# Mutating a minibinder against a Sulfolobaceae PIN domain protein

The target is a PIN domain-containing protein from Sulfolobaceae.

Target sequence: MDNLLKFSGFNISSSGSTVDTLILLYPKLINLACLYIFNMFAVISPSAFGKLKEILGSNKNYKFVITTLGVSFAIKSGIDIDSALDRGVIVRAFSHKPPKVGNLPQYESEAIMVAFELNALLIAEDKDVINKAKELGVNAIPIEELLASS

Starting binder: VEVIILDRVLLLIFESEDEDEDGGGRRRKYRVVYFDVENKNYYSYEEYDNEEELRLLRRYWKRFRFLFIN

Structure prediction before any mutation:
Amino acid sequence: MDNLLKFSGFNISSSGSTVDTLILLYPKLINLACLYIFNMFAVISPSAFGKLKEILGSNKNYKFVITTLGVSFAIKSGIDIDSALDRGVIVRAFSHKPPKVGNLPQYESEAIMVAFELNALLIAEDKDVINKAKELGVNAIPIEELLASS
Amino acid sequence: VEVIILDRVLLLIFESEDEDEDGGGRRRKYRVVYFDVENKNYYSYEEYDNEEELRLLRRYWKRFRFLFIN
């Protein structure tokens, strides 16, 4: 059975090395600041994979990210991600605990959770994905909005 | 069990044989786990029903650029 690693779970043994709300908040804020200073990330939801080429060519200010379950979705759906890999898209995963966000499939839940962890933009086409991401405080936009802003 | 290494991430491929309820179609299933050697943590796992999907994953795997947790 999979476990969803919490943000405090980046140090899985943190309960043995002191875990409390203040310590958890401080390391998370430091990680967020480092990501913001170096690069801004944009996670591409599997719902948006139909327009990967357009997304990757639209704005060079983002480091684009797909998830490992997103790769599995593309393989099982016959969606070609060769060009995304050639362009150096970043791949990231959660732990093997299944992320479950509402009634969304695991591959969409993982995309939302990765965007949450990275404080990243989430790019999606499915309205339910966008709405659920926003409920969790993730900045999520449809593909049309991304393309209009480049 | 097959282990493929890229940078600090292991791609663990576990093969199992399940009996097909509809009479011997796909009997091999592949569970794929991404393991971060440095953090000693599993990223995710996926299940594939056939070797063609797994061959495609292996081709893609060679070109992954992972973003690690921390």

Every structure and every effect on binding described here is computed rather than measured.

## Trial 1: Y48T and R65Q

Binder Tyr48, on the fourth strand, rests against target Ile75 and Lys76. Loop residue Arg65 touches target Gly88 and pairs backbones with Val91. The variant is inferior by the score, so the starting design remains the current lead. No reliable binding mode emerges, perhaps because threonine lacks the ring's reach.

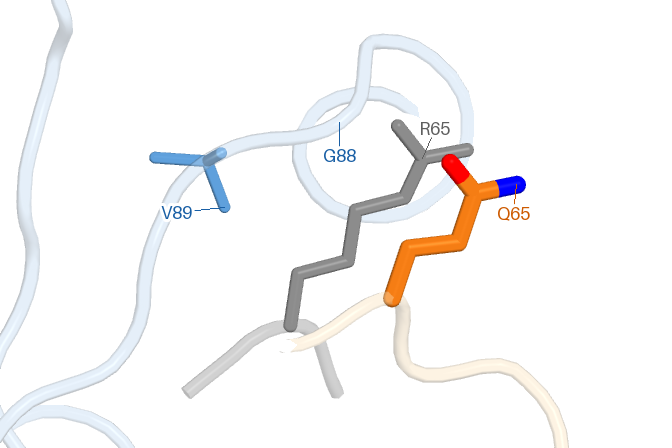
R65Q overlaid on the lead's pose near target Gly88 and Val89, with the old side chain gray, the new orange and target residues blue. Here and below, any dashes link polar atoms that lie close in one sampled model; only those that persist from model to model count as bonds in the text.

## Trial 2: Y45F and I69P

Strand residue Tyr45 grazes target Leu69, and loop residue Ile69 lies against target Arg92. Predicted binding is essentially unchanged, and the lead stays. Phe45 remains peripheral, while Pro69 meets target Arg92 and Ser95, suggesting that this loop tolerates a rigid residue.

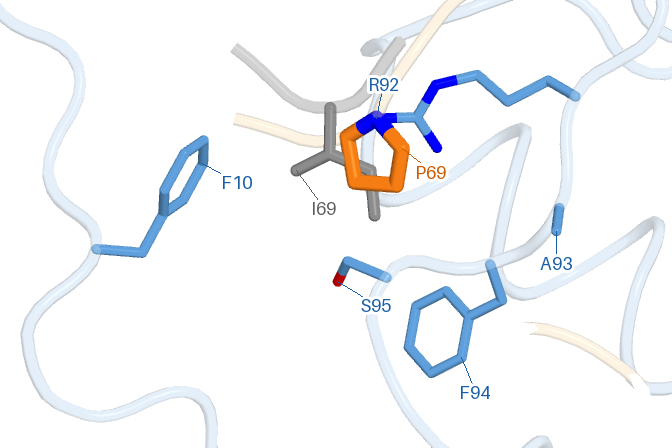
I69P beside target Arg92 and Ser95.

## Trial 3: E53P and R65I

Glu53, in the binder's helix, contacts target Ile75, while Arg65 adjoins target Gly88 and Val91. A weaker binder is expected. Its placement is uncertain; proline may disturb the helix, though its effect is not isolated.

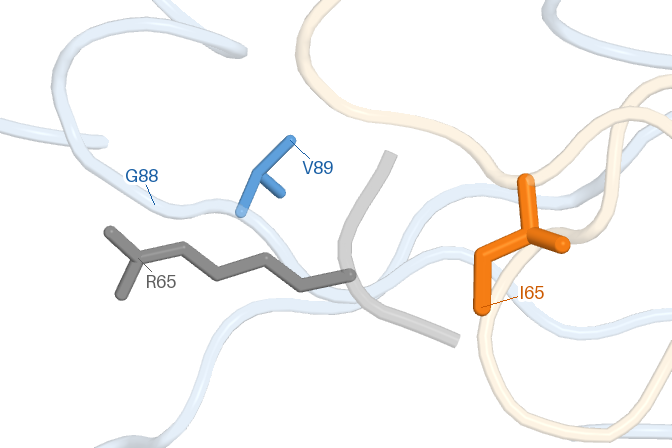
R65I overlaid on the lead's pose near target Gly88 and Val89.

## Trial 4: R59E and F66E

Helix residue Arg59 forms a salt bridge with target Asp82, and loop residue Phe66 covers target Val91. By the score, this pair is inferior. The complex is not confidently modelled. Glu59 would probably repel the aspartate, and Glu66 would put charge against a nonpolar surface.

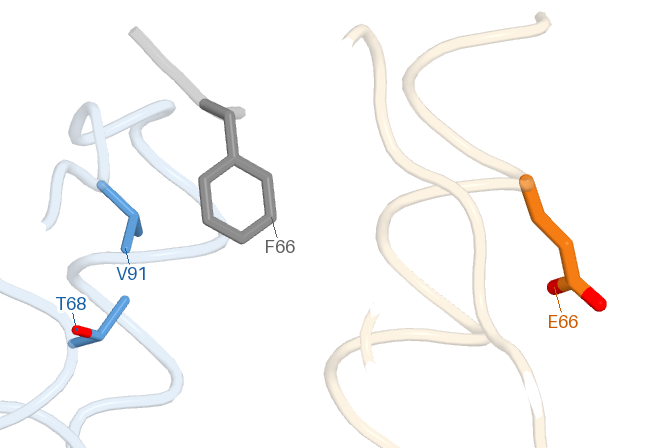
F66E overlaid on the lead's pose near target Thr68 and Val91.

## Trial 5: L54V and N70Q

Neither helical Leu54 nor terminal Asn70 touches the target consistently. The variant is about level with the current lead and is not kept. The replacements also lack lasting contacts, which likely explains the indifference.

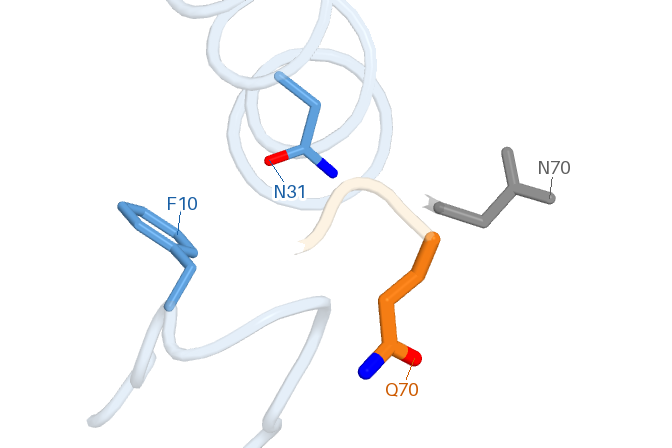
N70Q with target Phe10 and Asn31.

## Trial 6: E46I and L67R

Strand residue Glu46 meets target Leu69 and Ser72. Loop residue Leu67 nestles among target Phe41, Ile90, Arg92 and Leu118, pairing backbones with Val91. Binding is predicted to weaken. No dependable pose results, plausibly because arginine suits that largely hydrophobic patch poorly.

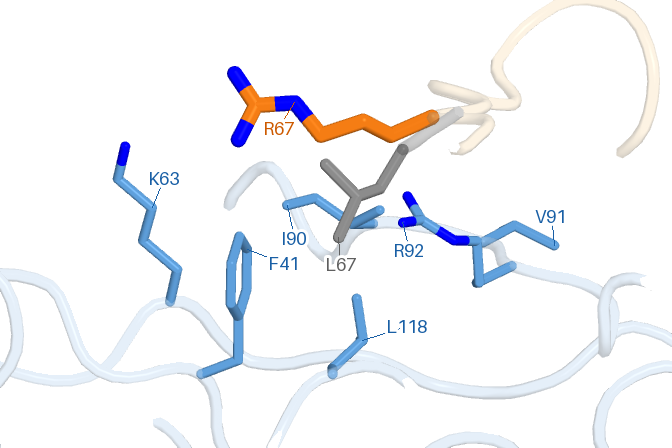
L67R among target Phe41, Ile90, Arg92 and Leu118.

## Trial 7: Y43H and R63I

Strand residue Tyr43 touches target Ala93. Helical Arg63 lies against target Leu85 and forms salt bridges with Asp82 and Asp86. The score marks the variant as inferior. It cannot be placed reliably, and the loss of charge at position 63 is one likely cause.

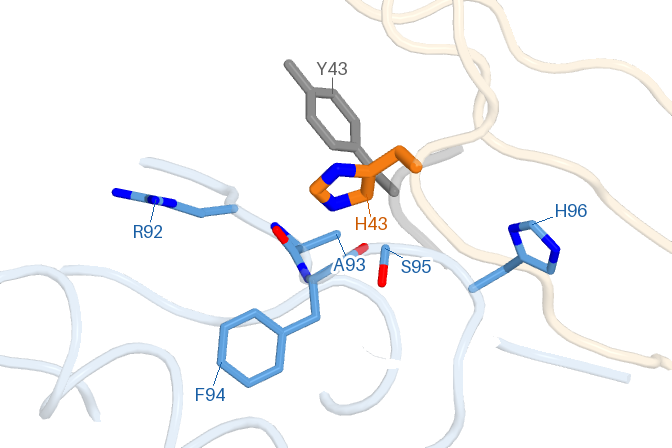
Y43H overlaid on the lead's pose near target Ala93, Ser95 and His96.

## Trial 8: N41R and R63K

Strand residue Asn41 only brushes target Ser95, while Arg63 engages target Asp82, Leu85 and Asp86. This variant is expected to be a stronger binder and becomes the current lead. Arg41 hydrogen-bonds to target His96 and the Ser95 backbone, and Lys63 preserves the salt bridges. The longer reach at position 41 may explain the gain, although the mutations are not tested separately.

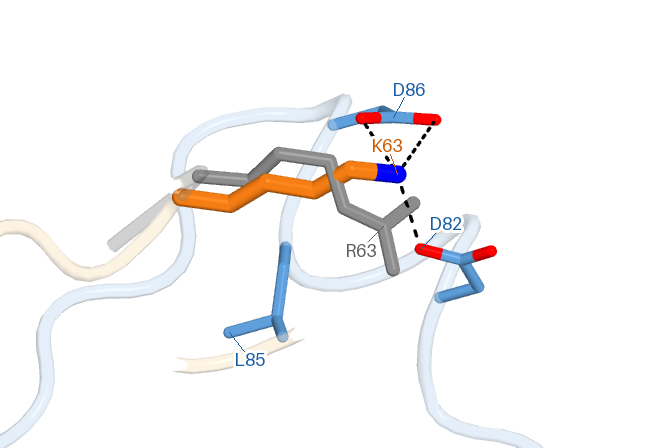
R63K facing target Asp82, Leu85 and Asp86.

## Trial 9: E53H and F68Y

Glu53 leans on target Ile75, whereas loop residue Phe68 has no stable partner. The result is superior by the score, and both mutations are kept. His53 spans target Ile75 and Lys76, and Tyr68 skims target Arg92. Elsewhere, Ile69 trades target Leu118 for Ser95, and Tyr48 leaves target Ile75. Broader packing by the histidine ring may contribute.

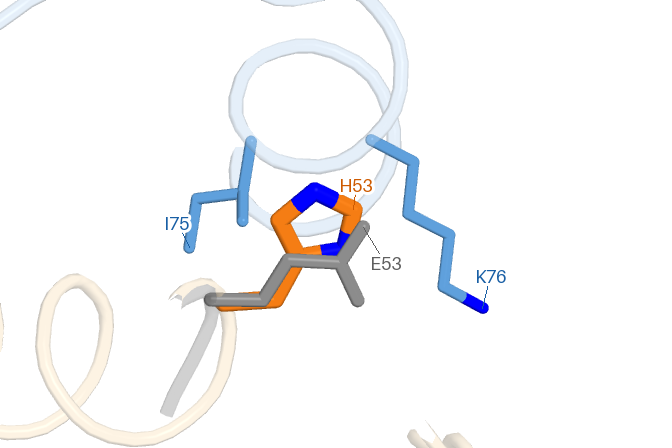
E53H beside target Ile75 and Lys76.

## Trial 10: Y43L and Y48F

Tyr43 contacts target Ala93. In the current lead, Tyr48 hydrogen-bonds to target Ser72 and lies along Lys76. The prediction is a weaker binder. No convincing pose is found; phenylalanine keeps the ring at position 48, so the missing hydroxyl may matter.

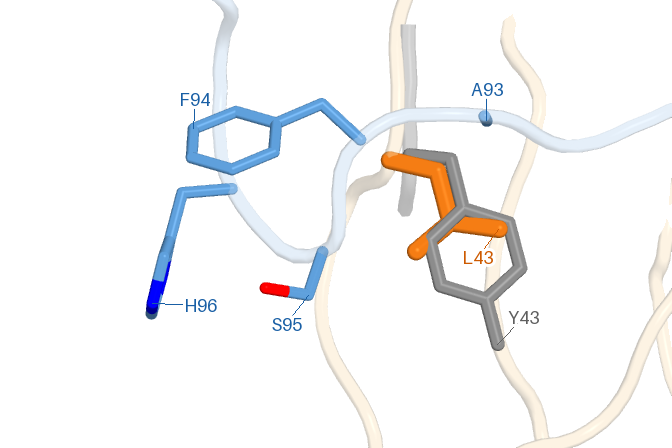
Y43L near target Ala93, Ser95 and His96.

## Trial 11: S44L and Y48S

Strand residues Ser44 and Tyr48 hydrogen-bond to target Thr68 and Ser72, respectively. Replacing them gives a design inferior by the score. The binder sits differently, with neither new residue in steady contact, suggesting that the original pair helps position the strand.

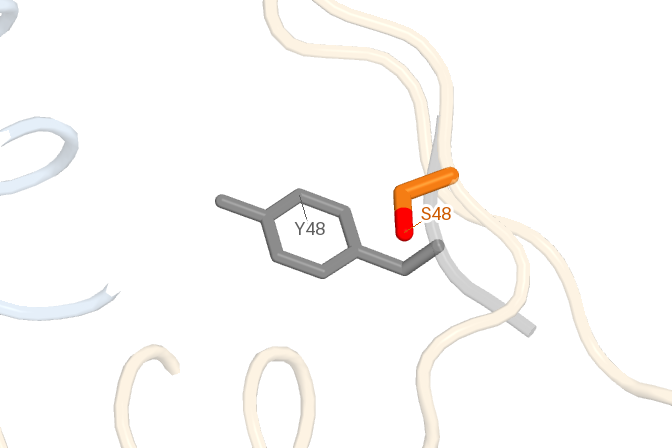
Y48S, with the earlier binder overlaid on the new pose.

## Trial 12: E46K and K63Q

Glu46 now forms a salt bridge with target Lys76, as Lys63 does with target Asp82 and Asp86. A much weaker binder is expected. Its pose is unresolved. Lys46 would presumably face a like charge, while neutral Gln63 cannot balance the aspartates.

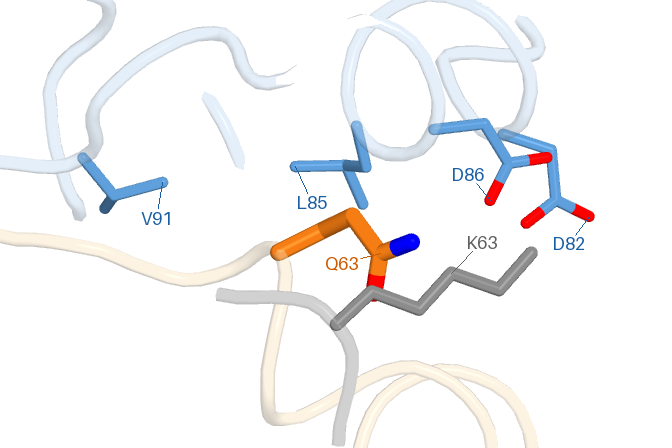
K63Q overlaid on the lead's pose near target Asp82, Leu85 and Asp86.

## Trial 13: Y43L and E46T

Tyr43 sits on target Ala93, and Glu46 engages target Ser72 and Lys76. Superior by the score, the variant becomes the current lead. Leu43 reaches target Ala93, Ser95 and His96, while Thr46 replaces the salt bridge with hydrogen bonds to target Ser72 and Lys76. Either could help. Since Y43L also appears in trial 10, Y48F becomes the likelier cause of that decline.

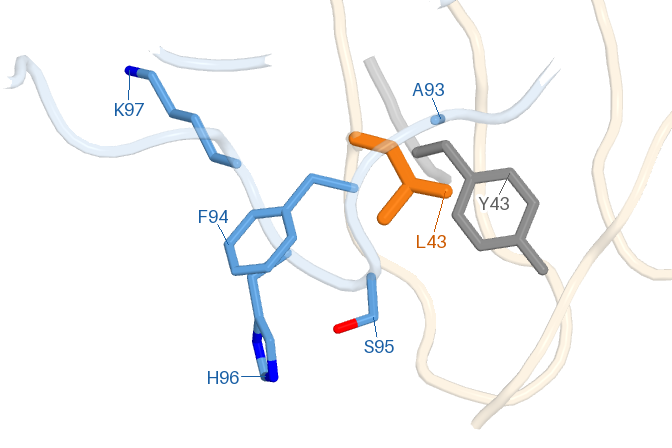
Y43L alongside target Ala93, Ser95, His96 and Lys97.

## Trial 14: Y45F and L56I

Tyr45 lightly touches target Leu69, and helical Leu56 presses on target Ile75. This variant is far inferior by the score. Both contacts persist, but the binder shifts. Because Y45F appears harmless in trial 2, suspicion falls on isoleucine, whose branching near the backbone suits helices less well.

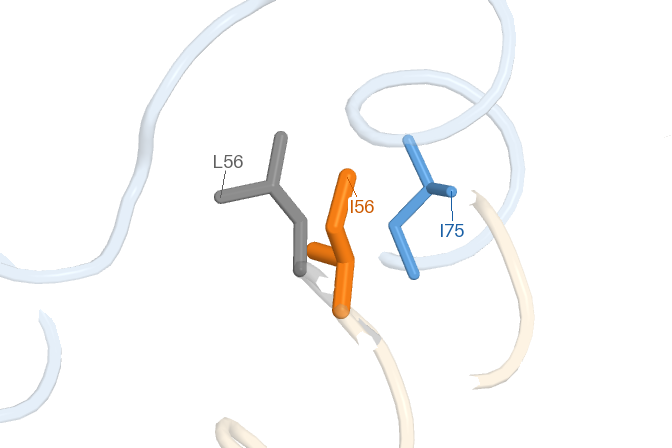
L56I against target Ile75.

## Trial 15: D7G and Y68E

Loop residue Asp7 makes no lasting target contact, and Tyr68 just reaches target Arg92. The variant is expected to be a much stronger binder, and both mutations carry forward. Gly7 and Glu68 stay as peripheral as their predecessors. Elsewhere, Leu67 regains target Leu118 and Thr46 loses its hydrogen bond to target Ser72, among other adjustments. Glu68 may attract the target's arginine, but the contacts do not explain so large a gain.

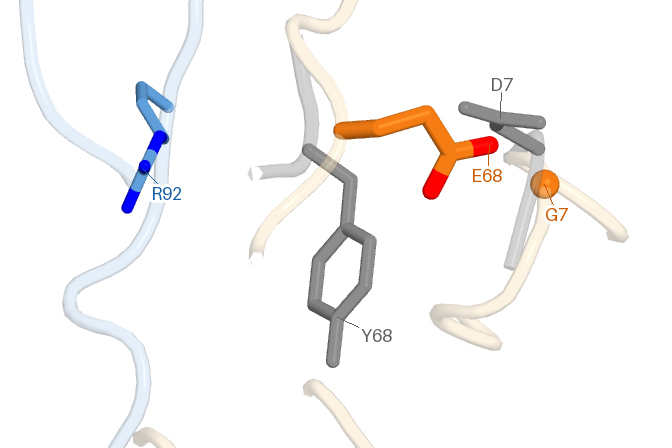
Y68E and D7G, with target Arg92.

## Trial 16: F64M and F66L

Loop residue Phe64 covers target Val71, Leu85 and Val91, while Phe66 meets target Thr68, Val91 and Arg92. Predicted binding is far weaker. Met64 loses target Val71, and Leu66 holds no steady contact. Hydrophobicity alone seems insufficient without the breadth of the rings.

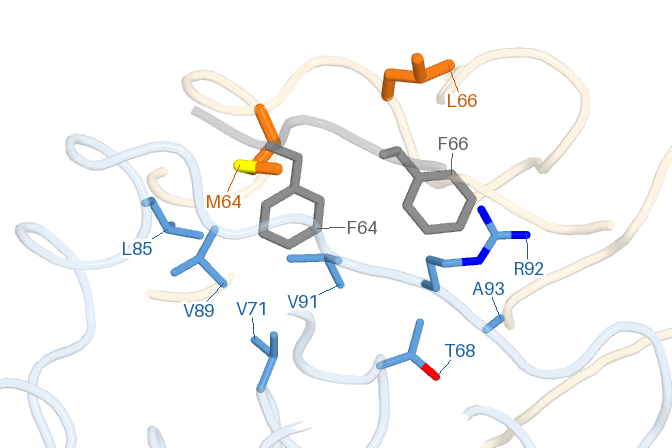
F64M and F66L near target Thr68, Val71, Leu85 and Val91.

## Trial 17: R65N and I69P

Arg65 touches target Gly88 and pairs backbones with Val91; Ile69 contacts target Arg92 and Ser95. The score is about the same, so the current lead stands. Asn65 keeps the pairing and adds a hydrogen bond to the target's Gly88 backbone, while Pro69 loses target Arg92. Gains and losses may cancel, and arginine appears dispensable at position 65.

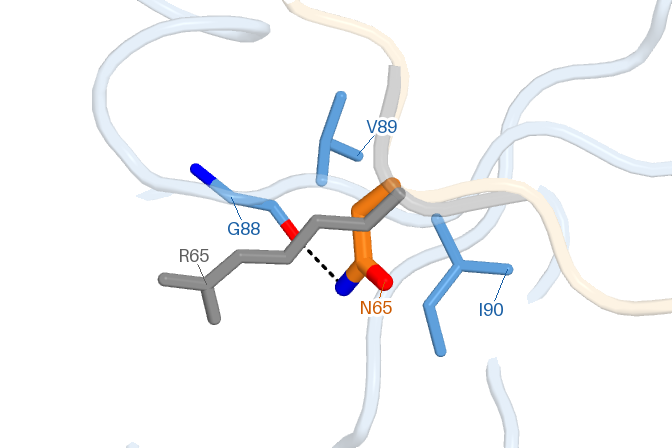
R65N beside target Gly88, Val89 and Ile90.

## The resulting design

The best design comes from trial 15 and carries D7G, N41R, Y43L, E46T, E53H, R63K and F68E. It is far superior to the start by the score, with a confidently predicted interface.

Final sequence: VEVIILGRVLLLIFESEDEDEDGGGRRRKYRVVYFDVENKRYLSYTEYDNEEHLRLLRRYWKKFRFLEIN

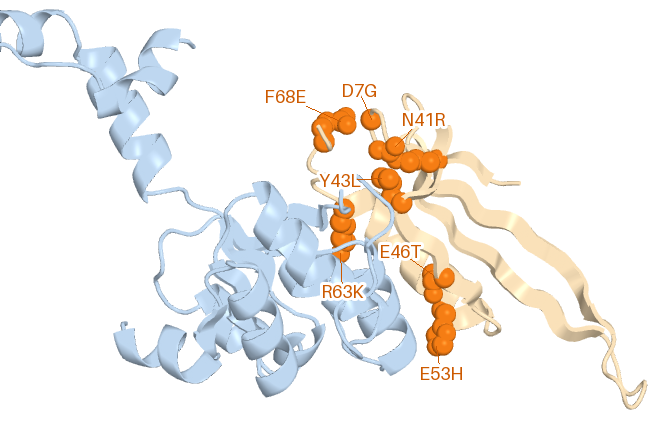
The final complex, with the target pale blue, the binder pale orange and mutated side chains as orange spheres.

## What this target wants from a binder

Because mutations come in pairs, preferences at single positions are inferences. The predictions favor aromatic rings at binder positions 64 and 66 around target Val91, and leucine at 67 against target Phe41 and Ile90. Backbone hydrogen bonds from positions 65 and 67 secure this loop. Positive charges at 59 and 63 complement the acidic patch of target Asp82 and Asp86.

Around target Ser72, Ile75 and Lys76, the favored binder residues are polar Thr46, Tyr48 with its hydroxyl, His53 and Leu56. Nearby on the strand, small, polar Ser44 suits target Thr68, while long Arg41 and nonpolar Leu43 suit the target loop around His96. Gly7 and Glu68 are favored together, for unclear reasons.

The predictions argue against charging or shrinking the hydrophobic loop anchors, removing positive charge opposite the aspartates, placing lysine at 46, replacing Tyr48, or putting proline at 53 or isoleucine at 56 in the helix.